Target, a putative pre-16S rRNA nuclease from Gammaproteobacteria (possibly a single domain of it): MRTFTYLAFDFGTQKMGVAIGRQYLRQAQAVEDIRCPGQKPDWTRIDQLLEDWEANALVVGLPINMDGSDNTVTKMARKFGDQLRGRYNLPVHMVDERLTSRAARHALQDAGVASARIRRRGVDKYAACEILQTYLNQLDKP

Starting binder, a 64-residue minibinder: NPEPFDNRFQFFPLDRAMKRYKRAGASREEALAKALAEFSDEERRFIEANPEQIELVMDEVMSA

Predicted starting complex, target first:
């Protein structure tokens, strides 16, 4: 049996962060940020990334409000997950973003640490890493 | 802890490089040596400091 190779997304309407990881390595790795002109996924680039990395499963962050309610972006992230599933016929796992290390990083930014650049241009891929790492950490037990 | 998700401190690039050399016919030790030659000195030092992870990658990539 082959281990999974996950391509993971920090979904956004203007841009998405992308990460990759092999299941057996239990490590997320940053890949790139991709732009979404017209608020549409760049399917050509996603095709290339899946092929280049030989990914066989997908992970999408689900940006639920902290109180557990959906917002507009939550609904669009669910739609993106459905589009991935329909287009590629691969497993797609949604990850509750409240479970990620992002909350801890936001607290450090409030403390004035130089990590403020985490959410600047070119850094969404690290949010995708946090999403994927959260998913990989959940796979420890059968 | 080091900065999480720093690509210089990851093992998937070793997995990918060794897979390419395996597909080209390299033996286990040959694939490792050729893959390591692709990394910068800093990346190579990190990889070589973690022999347990090297063995994990070699076992996964080179298994039948």
């Amino acid at each position: 049996m082959r281990t999974f190779t996950y391509l993971a997304f920090d979904f956004g309407t203007q841009k998405m962060g992308v990460a990759i990881g092999r299941q057996y390595l239990r490590q997320a790795q940053a890949v790139e940020d991709i732009r979404c002109p017209g608020q549409k996924p760049d399917w050509t680039r996603i095709d290339q990334l899946l092929e280049d990395w030989e990914a066989n499963a997908l992970v999408v962050g689900l940006p639920i409000n902290m109180d557990g309610s959906d917002n507009t972006v939550t609904k669009m992230a669910r739609k993106f997950g459905d589009q991935l599933r329909g287009r590629y016929n691969l497993p797609v796992h949604m990850v509750d973003e409240r479970l990620t290390s992002r909350a801890a990083r936001h607290a450090l930014q409030d403390a004035g640490v130089a990590s403020a650049r985490i959410r600047r241009r070119g850094v969404d891929k690290y949010a995708a890493c946090e999403i994927l790492q959260t998913y990989l950490n959940q796979l420890d037990k059968p | 802890n080091p900065e999480p998700f720093d690509n210089r401190f990851q093992f998937f690039p070793l997995d990918r490089a060794m897979k390419r050399y395996k597909r080209a016919g390299a033996s286990r030790e040959e694939a490792l040596a050729k893959a390591l030659a692709e990394f910068s000195d800093e990346e190579r030092r990190f990889i070589e400091a973690n022999p347990e992870q090297i063995e994990l990658v070699m076992d996964e990539v080179m298994s039948a």

The site centred on the target's strand residues I20–R22 and Q27–Q29, flanked by helical Y24, L25, D52 and W53, with C129 and E130 on another helix. The binder met it with its N-terminal loop, helix 1 and helix 4. All structures and changes in binding were computed, and none was checked by measurement. Each mutant was built on, and compared with, the best design so far, called the reference.

The first mutant combined F12I and K19R in helix 1. F12 had rested against target T5, I20, G21, R22, L25 and W53, while K19 lay near the like-charged target R22. The predicted hold on the target was stronger, and this mutant became the reference. I12 kept R22 and W53 but otherwise faced Q27, A28 and Q29; R19 leaned against R22 despite the shared charge. A compact, branched side chain may suit the strand surface, although neither swap was tested alone.

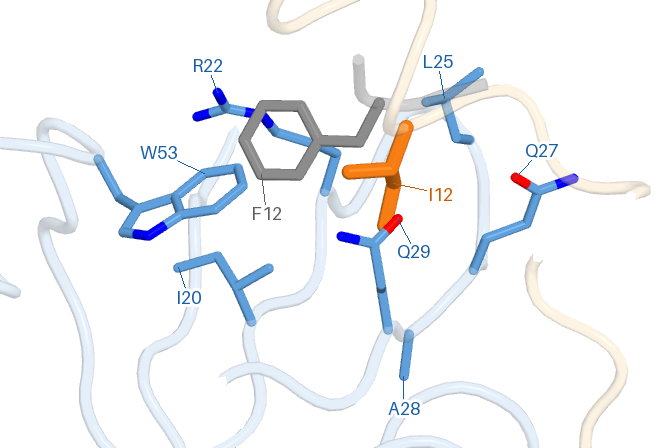
F12I among target I20, R22, L25, Q27–Q29 and W53, with the old side chain gray, the new one orange and target residues blue. Throughout, dashed lines are the polar contacts of just the one model drawn; the discussion ignores those that don't recur across predictions.

The next mutant paired F5M with I12L. Loop residue F5 had touched target Y126, C129 and E130, and I12 the R22, Q27–Q29 and W53 patch. In the prediction, it seemed to bind far less strongly than the reference. M5 found no stable partner, L12 traded Q27 and A28 for I20 and L25, and binder F11 lost its hold on target L25 and Q27. Both the flat ring and isoleucine's branching may have mattered.

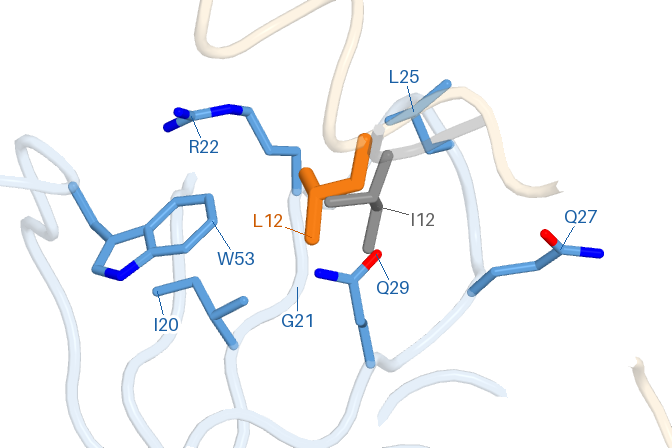
I12L with target I20–R22, L25, Q27, Q29 and W53.

F5T and R16M replaced the same loop ring and a helix 1 arginine that lay against target W53. Predicted affinity was severely compromised. M16 still reached W53, but T5 had no lasting contact. As with methionine, the loss suggested that the target helix at C129 and E130 favored an aromatic ring, although removing the charge at 16 could also have contributed.

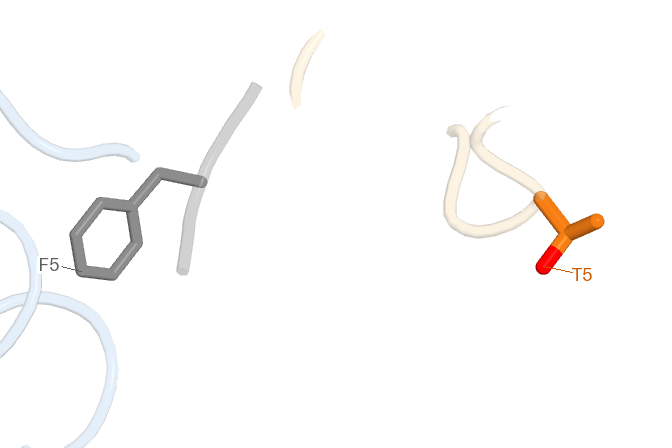
F5T, with the old binder laid onto the new pose and no target residue near enough to draw.

I12T and D15G both changed helix 1. I12 had covered the strand and target W53, while D15 had formed a salt bridge with target R22 and a hydrogen bond to Y24. The modelled hold was much weaker. The binder adopted another pose, with T12 touching only Q27 and G15 disengaged. Threonine offers less nonpolar surface, and glycine removes the carboxylate and tends to loosen helices, so either could have been responsible.

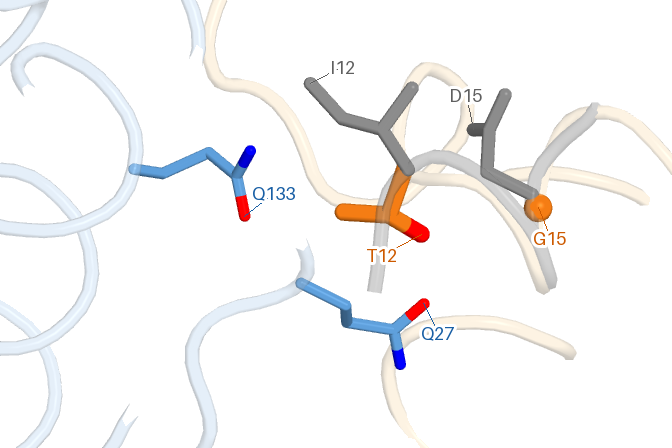
I12T and D15G near target Q27 and Q133, with the old binder laid onto the new pose.

R16H alone replaced the arginine beside target W53. This mutant was predicted to bind about as strongly as the reference, which was retained. H16 stayed against W53 and formed a hydrogen bond to target D52. A polar side chain able to lie on the indole and donate a hydrogen bond apparently sufficed here.

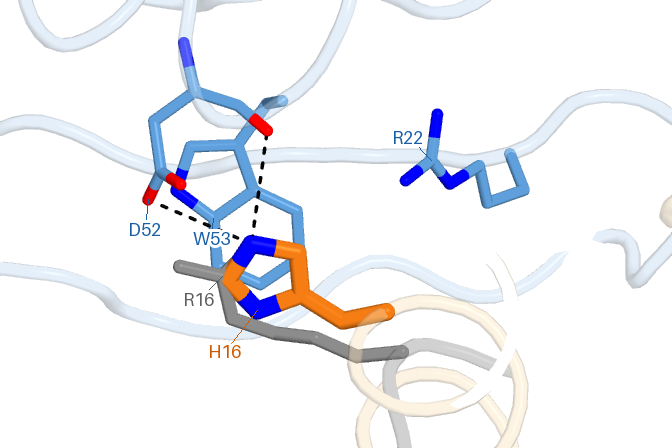
R16H with target R22, D52 and W53.

F11L was combined with D15E. F11, in helix 1, had rested on target L25 and bonded to Q27 through its backbone; D15 had linked target R22 and Y24. Computed affinity fell steeply. The complex could not be placed reliably, leaving no contacts to interpret. Glutamate keeps the charge but extends it further, which might have misaligned the polar bonds, and leucine may have replaced the ring poorly.

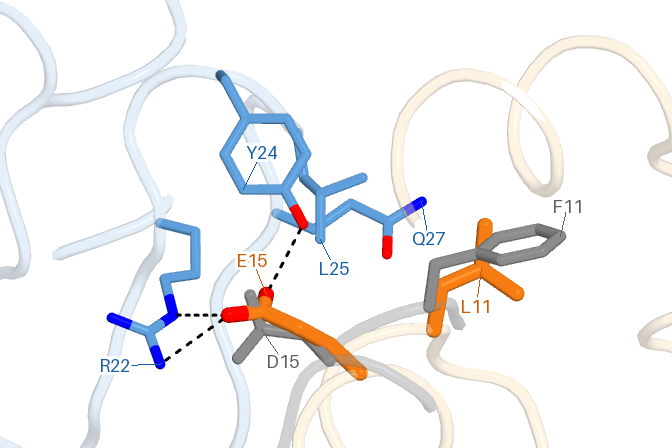
D15E and F11L with target R22, Y24, L25 and Q27.

D15E was also paired with R16L, changing the neighbours that had engaged target R22 and Y24, and W53, respectively. The predicted hold was far weaker. Again no trustworthy pose emerged. The shared swap cast suspicion on glutamate at 15, but leucine also removed the polar end of residue 16.

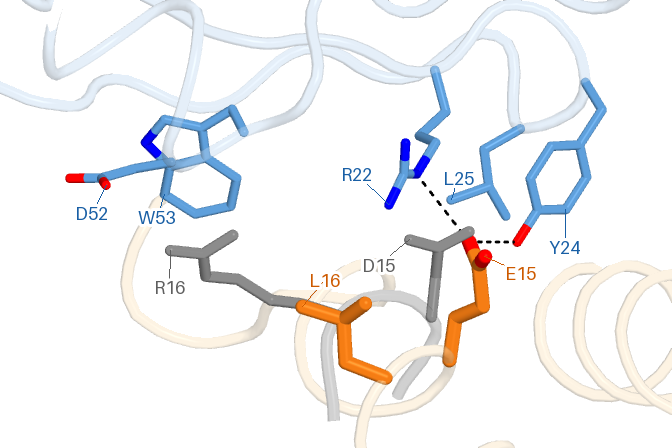
D15E and R16L with target R22, Y24, L25, D52 and W53.

Q10N and E60Y lay on different parts of the binder. Loop residue Q10 had touched target Q27 and hydrogen-bonded to the A28 backbone; E60, in helix 4, had bonded to target T3 and lain against Y24. The mutant appeared in the prediction to bind more strongly, and became the reference. N10 kept only the Q27 contact, while Y60 spread over M1, T3 and Y24, and binder F5 left target Y126. The broader aromatic surface plausibly outweighed the lost hydrogen bonds, but the swaps were not separated.

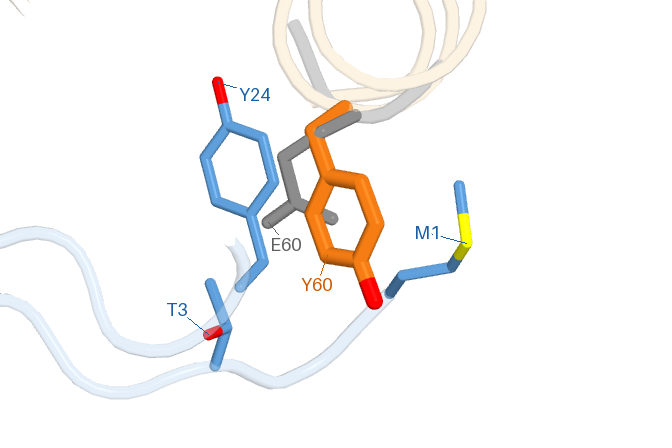
E60Y with target M1, T3 and Y24.

F46A removed a helix 3 ring that had made no sustained contact with the target. Predicted affinity improved, and the swap was carried forward. A46 was likewise out of contact, but in the binder's loop the F9 backbone gained a hydrogen bond to target Q27, and N10 exchanged its Q27 contact for a bond to the A28 backbone. The effect was presumably indirect; the contacts did not reveal how it reached the loop.

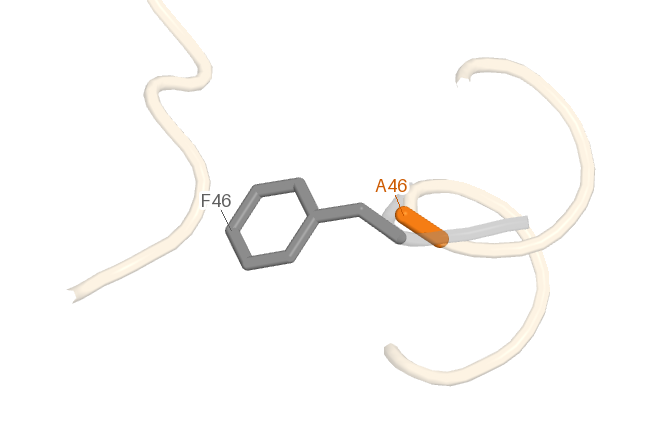
F46A, with no target residue near enough to draw.

N10Y and R16W introduced large aromatics. N10 had bonded to the target's A28 backbone, and R16, in this reference, had a salt bridge with target D52 as well as its W53 contact. The computed hold was much weaker. W16 lay against D52 and W53 without the charge pairing, Y10 disengaged, and the backbone bonds from binder F9 and F11 to target Q27 disappeared. Added bulk may have displaced the loop from the strand.

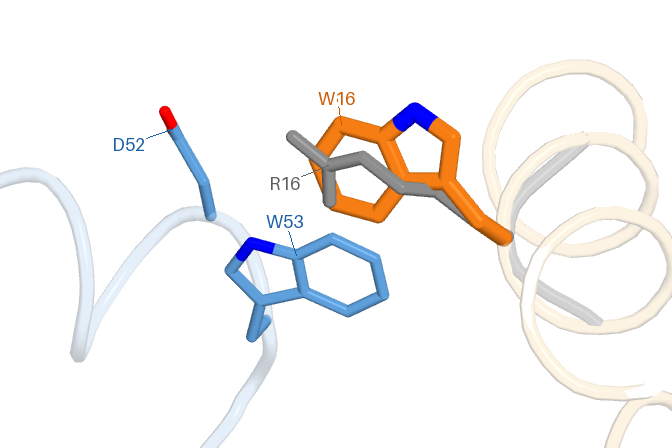
R16W with target D52 and W53, the old binder laid onto the new pose.

D15E and V57I each lengthened a side chain by one carbon. D15 had engaged target R22 and Y24, and V57, in helix 4, had touched Y24. Modelling suggested far weaker binding than for the reference. E15 kept the salt bridge and hydrogen bond, and I57 additionally reached L25, but the binder sat in a different pose. Every mutant containing D15E thus fared badly, suggesting that this position needed aspartate's short reach, although the swap was never isolated.

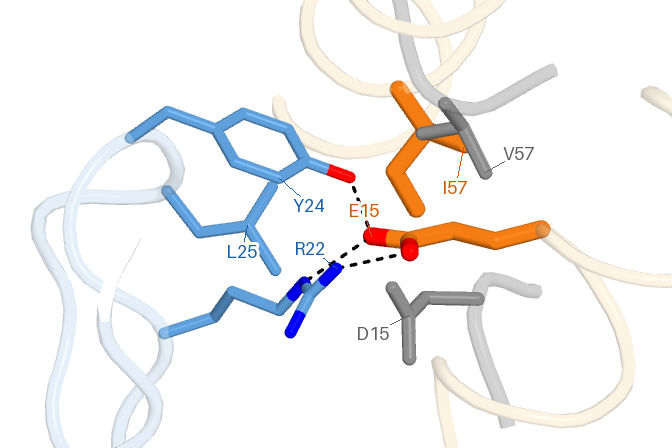
D15E and V57I with target R22, Y24 and L25.

R8G removed a loop side chain that had lain along target Q27, and Y60E restored the original residue in place of the ring on target T3 and Y24. Predicted affinity was compromised. G8 lost contact, E60 regained its hydrogen bond to T3 and still touched Y24, and the pose shifted. This was consistent with a preference for tyrosine at 60, though a more flexible loop could also have explained it.

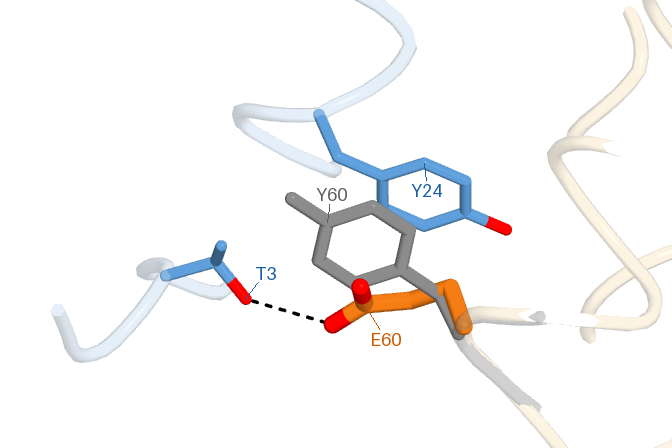
Y60E with target T3 and Y24.

L56K and Y60K placed lysines in helix 4, where L56 had touched target Y24 and Y60 both T3 and Y24. The modelled hold weakened sharply. No dependable pose was obtained. The swaps probably stripped the nonpolar cover from Y24, and they added positive charge in the vicinity of target R22.

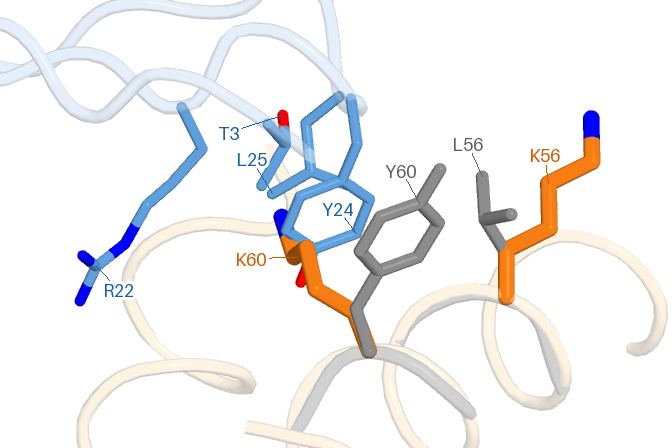
L56K and Y60K with target T3, R22, Y24 and L25, the mutant laid onto the earlier design's pose.

F11A alone shortened the residue that had rested on target L25 and bonded through its backbone to Q27. The mutant was predicted to bind less strongly than the reference. A11 preserved both interactions, so the loss probably reflected the smaller surface that a methyl group buries against L25.

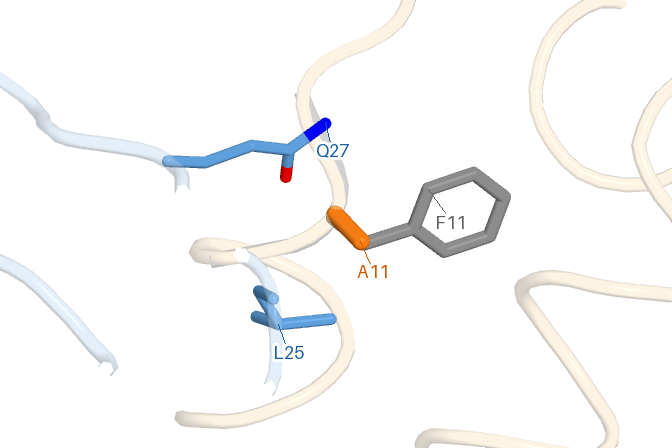
F11A with target L25 and Q27.

N10S and R16L replaced the binder's links to the target's A28 backbone and to D52 and W53. Computed affinity dropped markedly. S10 only grazed Q27 and Q29, L16 kept W53 without the salt bridge, and binder I12 lost W53. Serine may have been too short to reach A28. Methionine, leucine and tryptophan at 16 all accompanied large losses, always with a second swap, whereas histidine was tolerated, hinting that a polar partner for D52 mattered.

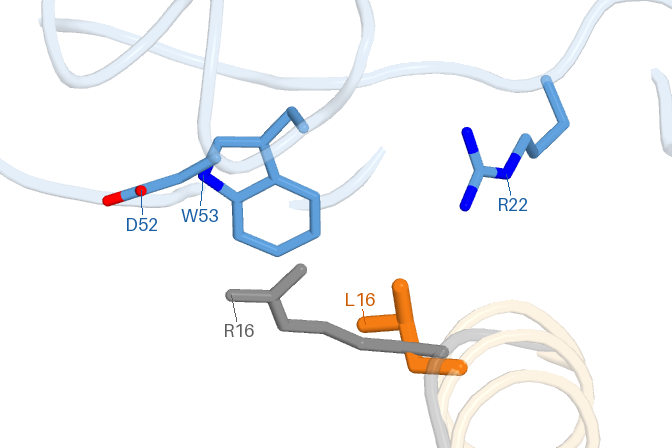
R16L with target R22, D52 and W53.

F9D and P13K changed a loop residue whose backbone had bonded to target Q27 and a helix 1 proline that had only brushed Q29. The predicted hold was far weaker. The pose shifted: D9 moved onto Q29, K13 remained marginal, and binder F9's bond and the contacts of N10 and F11 with target L25, Q27 and A28 were lost. A new salt bridge from binder R19 to target E54 did not compensate. The ring and the proline may have shaped the backbone for meeting the strand.

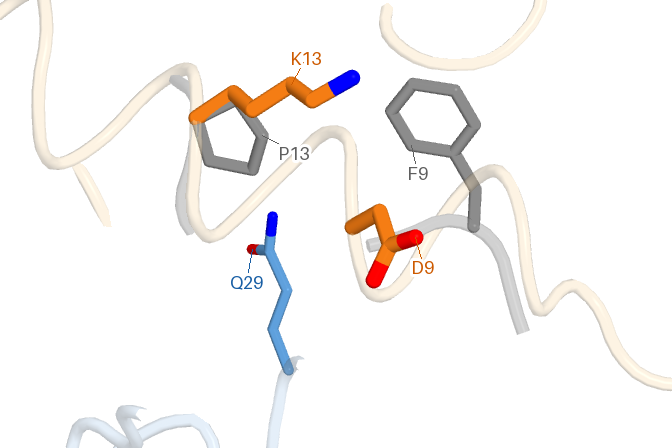
F9D and P13K near target Q29, with the old binder laid onto the new pose.

The best design overall carried Q10N, F12I, K19R, F46A and E60Y. It was predicted to bind far more strongly than the starting binder, with a confidently modelled interface.

Final binder: NPEPFDNRFNFIPLDRAMRRYKRAGASREEALAKALAEFSDEERRAIEANPEQIELVMDYVMSA

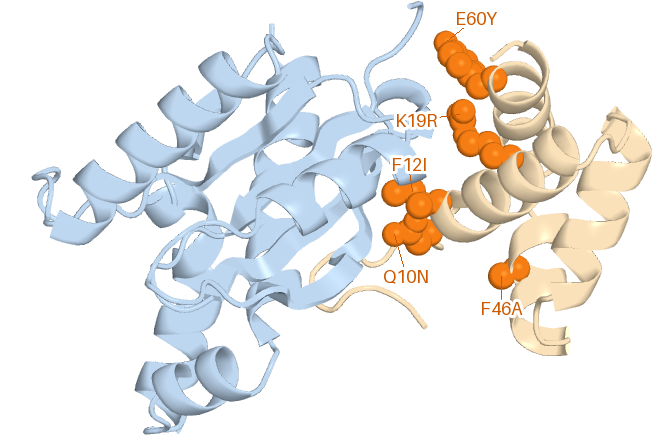
The final complex, with the target pale blue, the binder pale orange and side chains that differ from the start as orange spheres.

Against this target, the predictions favored a binder that followed the strand, with the backbones of residues 9 and 11 bonded to target Q27 and asparagine at 10 bonded to the A28 backbone. Around these, they favored phenylalanine at 11 on target L25, isoleucine at 12 between the strand and W53, and phenylalanine at 5 by C129 and E130. Target R22 and Y24 were best served by aspartate at 15, and D52 and W53 by arginine or histidine at 16. Helix 4 did best covering target Y24 with leucine at 56, valine at 57 and tyrosine at 60, while alanine at 46 helped from outside the interface.

The predictions disfavored shrinking residue 11. With less certainty, because the swaps came in pairs, they also disfavored losing the ring at 5, lengthening or removing the acid at 15, hydrophobic residues at 16, lysines facing target Y24, and changes to binder R8, F9, N10 or P13 that could unsettle the approach to the strand.